User: My target is a bacterial SpoU-type tRNA/rRNA methyltransferase domain protein: MNRKWIQHRFSGSVPCMKQVILCDIRSHYNVGAIFRTCDAAGVAKVWLAGVTPSPKDRFGRVVPEIHKTALGAEESIPSEVTTDVVATIAKLQAAGSTVVAIEQAPNSISLTNFVVPADVVYVLGSETKGLPPEILAAVDRVVEIPMLGIKESLNVSVACGIVLYH

My starting design is a 75-residue minibinder: GDEDEDEGEEIELSEEERKRIAEEMADLFMEIYDGRPLTDEQWRQIQEKSRLIERNREVKMAFLDKLDAAVARRR

Folding the sequences together gives this model.
């Protein structure tokens, strides 16, 4: 038994480095909720892509609608805007991260069968449009949350919390 | 960037209903956090409560508050 991994703890029984990429999340309140959930789960970094609002506006001021749900978590967790998600995914993979899209797709695996890698990056997309094909083609794994035949998607901040706590 | 906000409409809920939904959802999340597999009924409850959280900001905030408290107790 390798005892070294026991000394690193992130929100569970197995040490894990976690990052999150937010693609085209439109709701400021959901982005703020995601930051709070990420803070609670010990997420190391949040990447902001597409139309996803940043916690700071172009003048560096706090965005109130994000702050209302994040309540300072957006200050605790480093975040970065990316203009090229596929290049960001490739860089994270080259650095040793397993990049996992959360999406219902024909080749997805159920979250209940998913073993969390030691260094994982979760990619979350628009609740209405999901993730673009180029992102799905770039990731290492596609994982879905059990939906039990229901067609409506989960709230994206809820989905984020489920996968982070898994 | 588009000006569109949340897609769901706000739903009126009593204070008692908001508190119950938030607490039940936090409890479900803590089952996941504790490594316990959820039953099909528990997954259905997550799906239903997720819709209410989407449509009521006060429930969303109450849920996040209860979740933070639950995680803090496990530190």
């Amino acid at each position: 038994m390798n005892r070294k991994w026991i000394q690193h703890r992130f929100s569970g029984s197995v040490p894990c480095m976690k990052q999150v990429i937010l693609c085209d999340i439109r709701s400021h309140y959901n982005v703020g909720a995601i930051f709070r959930t990420c803070d609670a789960a010990g997420v190391a970094k949040v990447w902001l892509a597409g139309v996803t609002p940043s916690p700071k506006d172009r003048f560096g001021r706090v965005v109130p609608e994000i702050h209302k749900t994040a309540l300072g978590a957006e200050e605790s967790i480093p975040s970065e805007v990316t203009t090229d998600v596929v290049a960001t995914i490739a860089k994270l993979q080259a650095a040793g991260s397993t990049v996992v899209a959360i999406e219902q797709a024909p080749n997805s695996i159920s979250l209940t069968n998913f073993v969390v890698p030691a260094d994982v990056v979760y990619v979350l997309g628009s609740e209405t449009k999901g993730l673009p094909p180029e992102i799905l083609a770039a990731v290492d794994r596609v994982v879905e949350i059990p939906m039990l035949g229901i067609k409506e998607s989960l709230n994206v901040s809820v989905a984020c919390g489920i996968v982070l706590y898994h | 960037g588009d000006e569109d906000e949340d897609e769901g409409e706000e739903i009126e809920l009593s204070e008692e209903e908001r508190k119950r939904i938030a607490e039940e959802m936090a409890d479900l999340f803590m089952e996941i956090y504790d490594g316990r597999p959820l039953t099909d009924e528990q997954w259905r409850q997550i799906q239903e409560k997720s819709r209410l959280i989407e449509r009521n900001r006060e429930v969303k905030m109450a849920f996040l508050d209860k979740l933070d408290a639950a995680v803090a107790r496990r530190r």

How does it sit?

Model: Every structure and binding outcome here is computed, and none is measured. Three binder helices meet the target. The first lays Met25, Phe29, Ile32 and Tyr33 over a largely hydrophobic patch around target Val158, Ile162 and Tyr165. The second sets Trp43 and Gln47 against the target loop from Ile145 to Ile150. The third pairs Asp65 and Asp68 with target Arg36.

User: Binder Asp2 grazes target Arg26, and binder Glu5 has no stable contact. Tell me if D2P with E5D compromises predicted binding.

Model: It doesn't; predicted binding strengthens, and this variant becomes the baseline. Pro2 has no lasting contact, while Asp5 rests against target Ser27 and hydrogen-bonds to His28, including its backbone. Binder Arg75 also gains a hydrogen bond to the backbone of target Ala40. The shorter acid may fit this loop better, but neither substitution is tested alone.

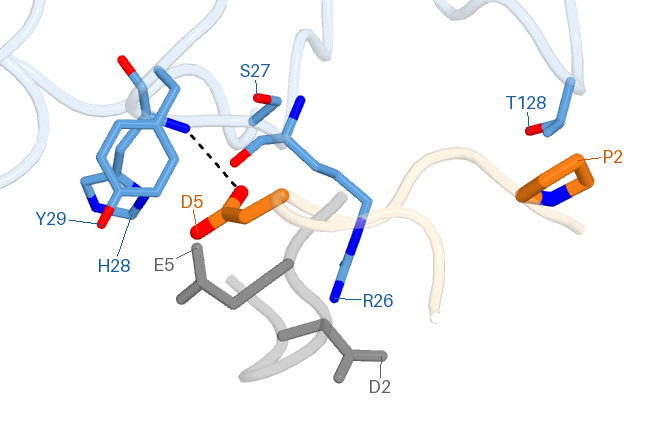
E5D and D2P near target Arg26, Ser27 and His28, with old side chains gray, new ones orange and target residues blue. Throughout, dashed lines are the polar contacts of just the one model drawn; the text follows the consensus of the predictions, so the two can differ.

User: Binder Met61 lies against target Lys68, Thr69 and Leu71. What is the expected binding outcome of M61L?

Model: Probably unchanged binding, so the baseline stays. Leucine keeps only target Thr69, suggesting that methionine's longer reach adds little.

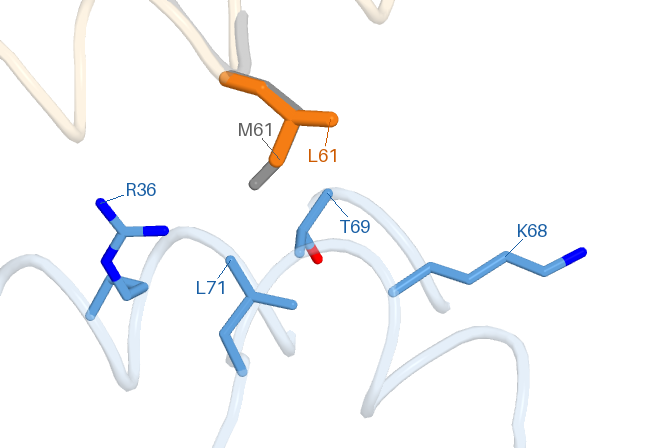
M61L beside target Arg36, Lys68, Thr69 and Leu71.

User: Binder Glu3 brushes target Arg26. Is the E3R variant worth synthesizing for tighter binding?

Model: Probably not; predicted binding looks unchanged, and Glu3 stays. Arginine finds no stable partner, which may explain why reversing the charge matters little.

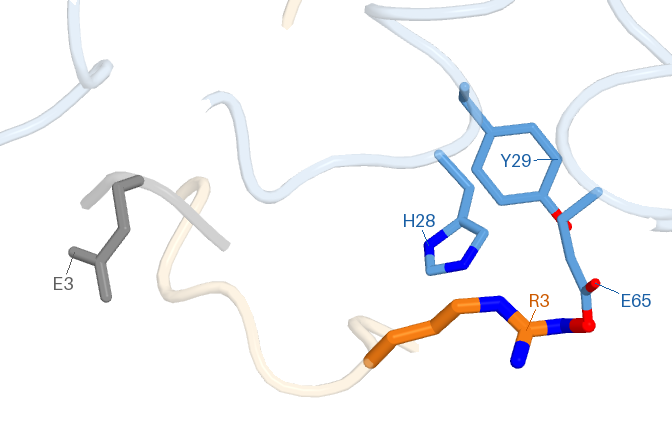
E3R near target His28, Tyr29 and Glu65, with the old binder overlaid on the new pose.

User: Binder Phe29 nestles against target Val158, Gly161, Ile162 and Tyr165. Does F29V sacrifice modelled binding strength?

Model: Yes, a great deal of predicted strength is lost, so Phe29 stays. Valine reaches only target Tyr165. Among other shifts, binder Ile32 loses target Tyr165, and binder Gln47 loses its hydrogen bond to target Met147. Valine is probably too small to fill the space over the target's glycine.

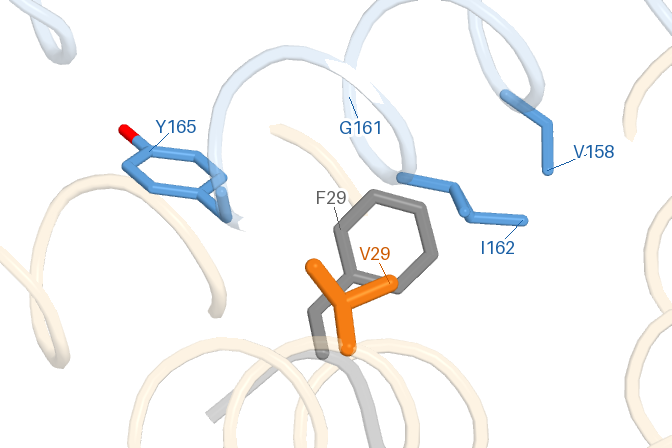
F29V against target Val158, Gly161, Ile162 and Tyr165.

User: Binder Arg75 hydrogen-bonds to the backbone of target Ala40. Tell me if R75K compromises predicted binding.

Model: No, binding is predicted to be intact, and the baseline stands. Lysine loses that bond, so this terminal contact seems dispensable.

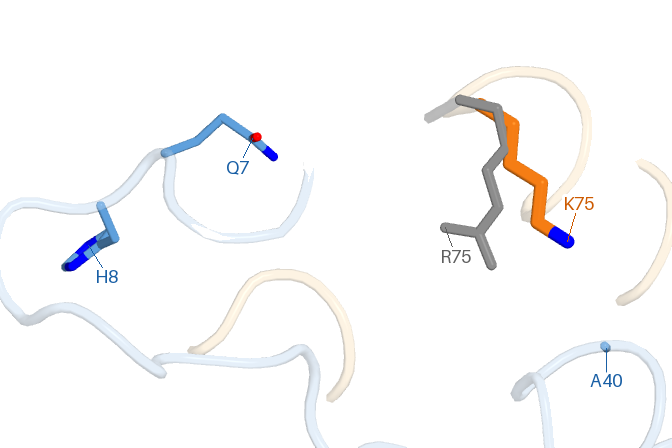
R75K near target Gln7, His8 and Ala40.

User: Back to binder Phe29, on the patch around target Gly161. What outcome is expected for F29T?

Model: Greatly diminished binding is expected, and the variant is dropped. It cannot be placed on the target with confidence, so its contacts are unknown. Threonine is small like valine and also polar, probably a poor match for this hydrophobic surface.

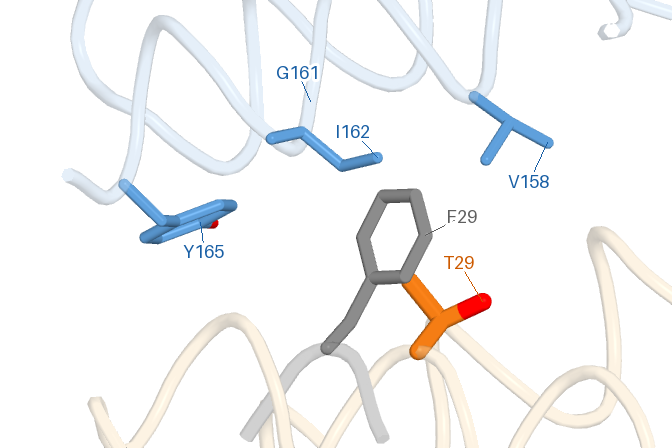
F29T with target Val158, Gly161, Ile162 and Tyr165.

User: Binder Phe29 covers that patch, while binder Glu54 touches and hydrogen-bonds to target Asn155. Is F29E with E54R worth making for tighter binding?

Model: No, it is predicted to bind far worse, so the baseline holds. No reliable pose emerges. Putting a charge on the hydrophobic patch is a plausible cause, given the other losses at position 29, but the effect of E54R cannot be separated.

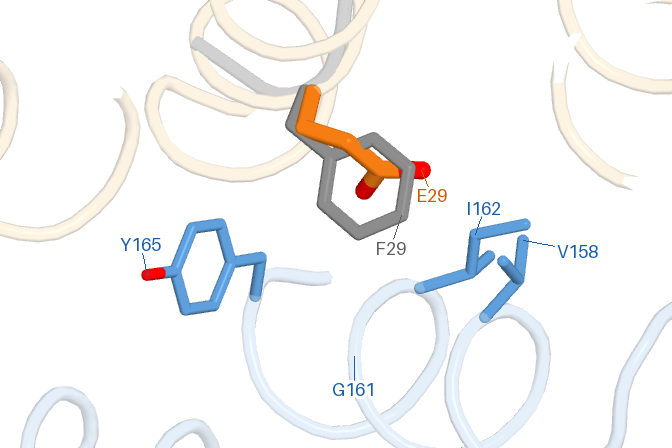
F29E overlaid on the earlier design's pose, with target Val158, Gly161, Ile162 and Tyr165.

User: Binder Glu3 still skims target Arg26. Does E3D sacrifice predicted strength?

Model: No, computed strength is preserved, and Glu3 remains. Aspartate makes no persistent contact, so like arginine it probably contributes little here.

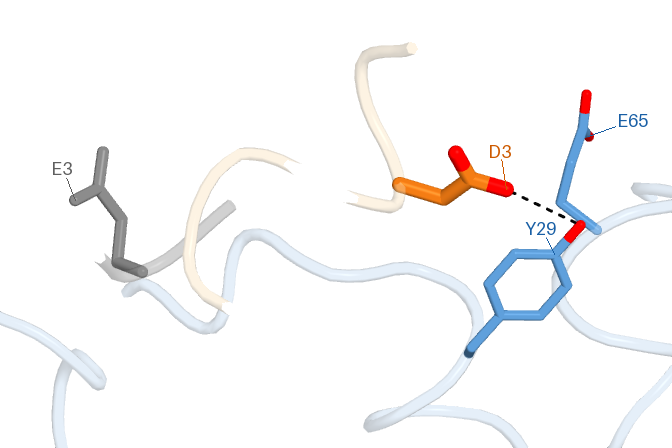
E3D near target Tyr29 and Glu65, with the old binder overlaid on the new pose.

User: Binder Arg44 only just reaches target Leu148. Tell me if R44F compromises modelled binding.

Model: Yes, predicted binding is compromised, so Arg44 stays. Phenylalanine also merely grazes target Leu148, but binder Trp43 loses its contact with that leucine. Binder Gln47 moves its hydrogen bond from the backbone of target Met147 to that of Leu148. The ring may unsettle its neighbours without adding useful packing.

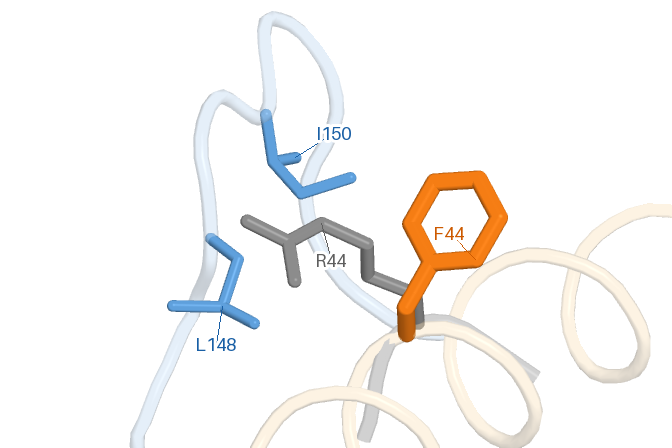
R44F beside target Leu148 and Ile150.

User: Binder Glu54 leans on target Asn155 and hydrogen-bonds to it. What is the expected outcome of E54S?

Model: Improved binding is expected, and this becomes the baseline. Serine keeps the hydrogen bond, and binder Glu7 gains hydrogen bonds to target Asn30 and Asn155. A small, neutral side chain may satisfy the asparagine while letting the binder's acidic loop approach.

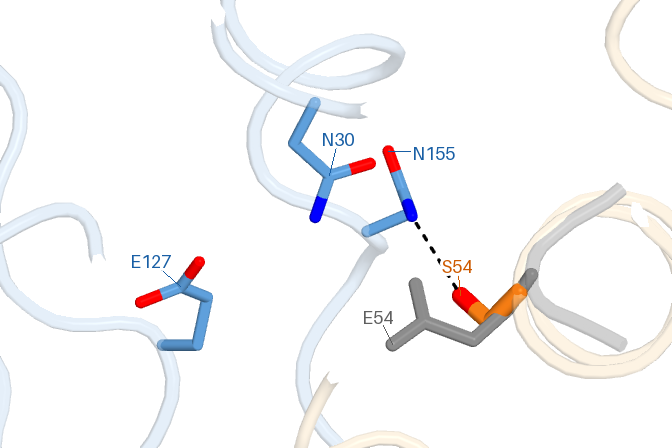
E54S among target Asn30, Glu127 and Asn155.

User: In this baseline, binder Gln47 rests on target Met147 and Ile150. Is Q47H worth synthesizing if I want tighter binding?

Model: Yes, likely worth it: predicted binding improves, and Q47H joins the baseline. Histidine keeps both contacts, adds target Leu154 and hydrogen-bonds to the backbone of target Pro146. Its ring probably suits this loop by combining a flat packing surface with a polar nitrogen. The gain comes despite binder Glu7 losing its new hydrogen bonds.

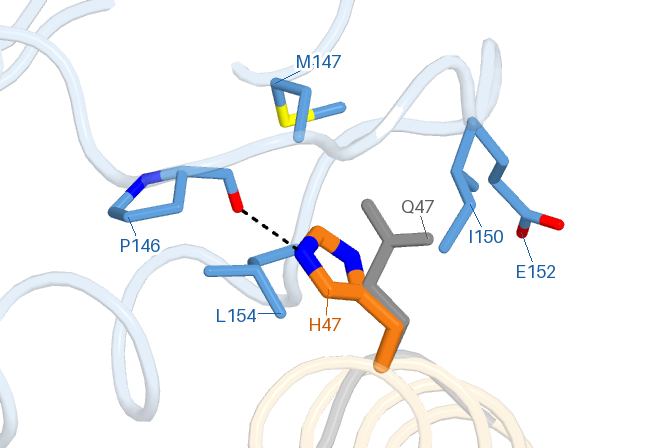
Q47H among target Pro146, Met147, Ile150 and Leu154.

User: Binder Asp4 contacts target Arg26 and Ser27, hydrogen-bonding to the serine's backbone. Does D4P sacrifice computed binding strength?

Model: No, strength is predicted to be preserved, and the baseline keeps Asp4. Proline holds none of those contacts, which suggests they add little.

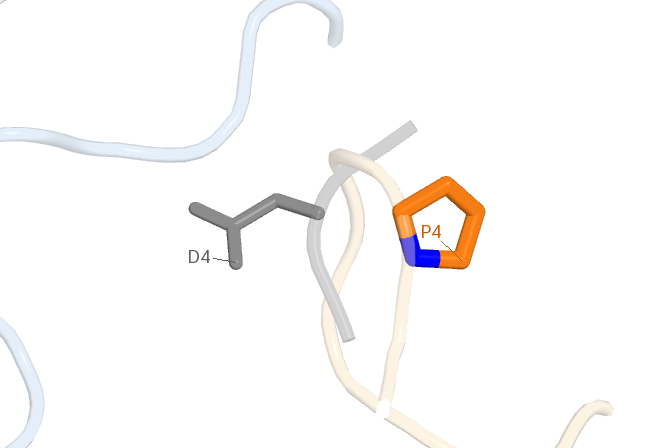
D4P, with the old binder overlaid on the new pose and no target residue close enough to draw.

User: Binder Arg57 lies against target Tyr29. Tell me if R57Y compromises predicted binding.

Model: No, modelled binding is intact, though the substitution is not kept. Tyrosine retains target Tyr29, adds Lys68 and Thr69, and hydrogen-bonds to that lysine's backbone. The contacts don't explain the lack of gain.

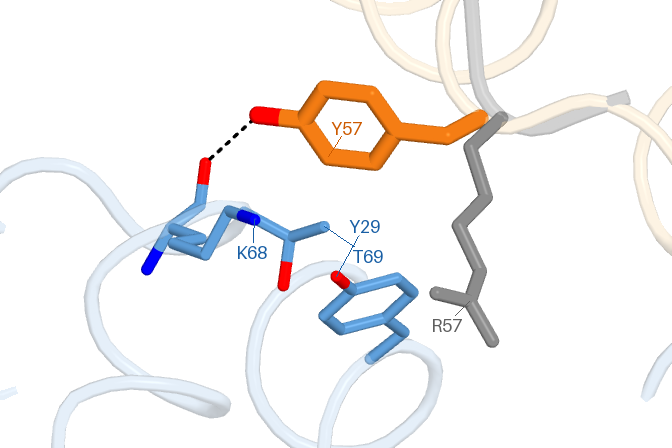
R57Y beside target Tyr29, Lys68 and Thr69.

User: Binder Glu3 now brushes target Tyr29, where binder Arg57 also rests. What is expected from E3N with R57Y?

Model: Binding is expected to be unchanged, and neither is carried forward. Asn3 has no regular partner, and Tyr57 makes the same contacts as it does alone. Position 3 again appears indifferent.

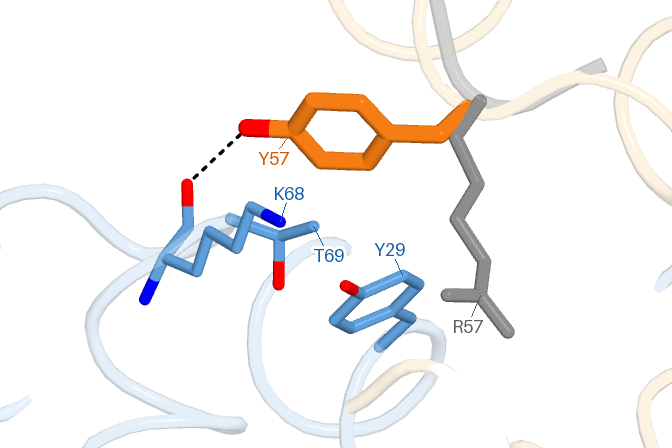
R57Y in the double variant, with target Tyr29, Lys68 and Thr69.

User: Binder Pro2 lightly touches target Tyr29 and Glu65. Is P2K worth making for tighter binding?

Model: Probably not; computed binding looks unchanged, so Pro2 stays. Lysine settles on nothing, and proline's rigidity seems unnecessary here.

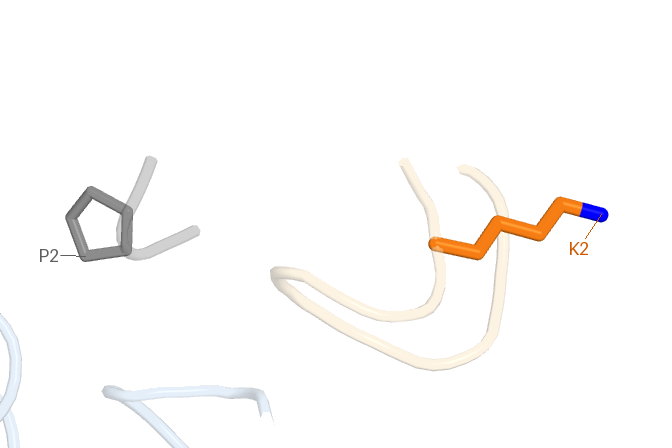
P2K, with the old binder overlaid on the new pose and no target residue near enough to show.

User: Binder Glu7 now hydrogen-bonds to target Ser27. Does E7S sacrifice predicted strength?

Model: No, modelled strength is preserved, and the baseline stands. The new serine has no stable contact. Water may readily replace the lost hydrogen bond.

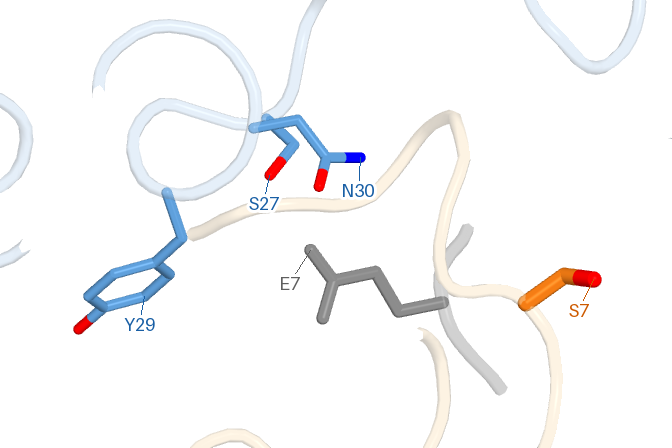
E7S near target Ser27, Tyr29 and Asn30.

User: Binder Leu67 sits against target Tyr165. Tell me if L67M compromises computed binding.

Model: No, predicted binding is intact, and Leu67 stays. Methionine meets the same tyrosine, although binder Leu64 loses a backbone hydrogen bond to target Arg36. Either hydrophobic side chain seems adequate.

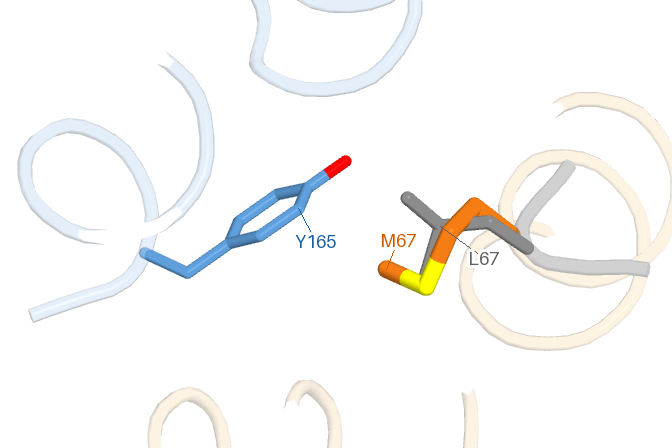
L67M against target Tyr165.

User: Binder Met25 rests on target Val158. What is the expected binding outcome of M25S?

Model: Diminished binding is expected, so Met25 stays. Serine loses the valine, and new packing between binder Ser54 and target Asn155 does not compensate. A short, polar side chain probably leaves part of the hydrophobic patch uncovered.

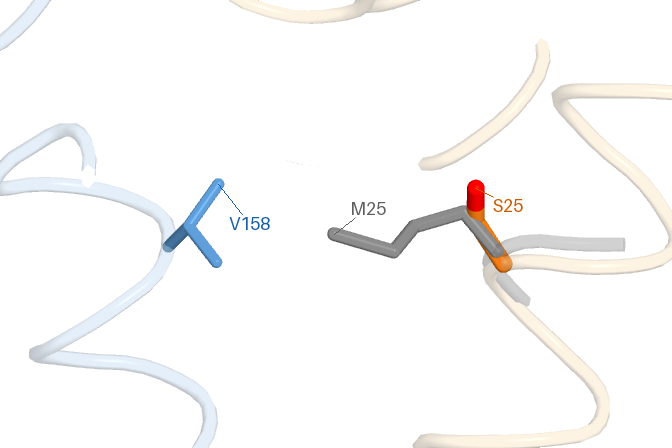
M25S beside target Val158.

User: Which design comes out best overall?

Model: The baseline carrying D2P, E5D, Q47H and E54S. It is predicted to bind far better than the start, with a confidently modelled interface: GPEDDDEGEEIELSEEERKRIAEEMADLFMEIYDGRPLTDEQWRQIHEKSRLISRNREVKMAFLDKLDAAVARRR

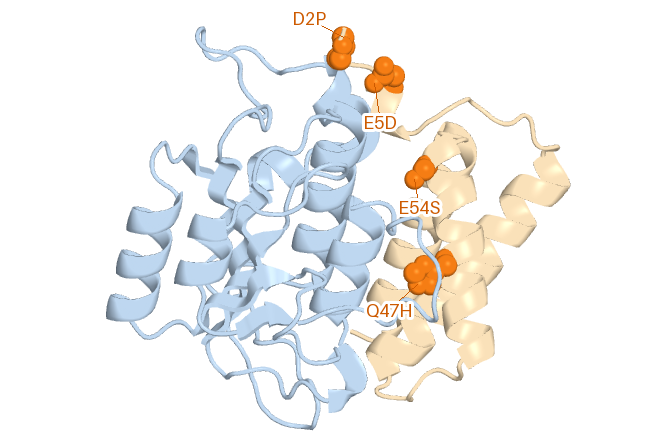
The final complex, with the target pale blue, the binder pale orange and side chains that differ from the start as orange spheres.

User: What does this target want from a binder?

Model: The predictions favor hydrophobic cover for target Val158, Gly161, Ile162 and Tyr165. That means a large ring like phenylalanine at binder position 29, supported by a long nonpolar side chain like methionine at 25. On the second helix, they favor histidine at 47 against the target loop around Pro146, and a small hydrogen-bonding serine at 54 facing target Asn155. Binder Trp43 and the salt bridges to target Arg36 persist, but no substitution tests them directly.

Binder Asp5 may help, though it arrives together with Pro2. The other substitutions at binder positions 2, 3, 4, 7, 57, 61, 67 and 75 leave predicted binding about the same, even when contacts come or go. The predictions argue against small or polar residues at 29, serine at 25 and phenylalanine at 44.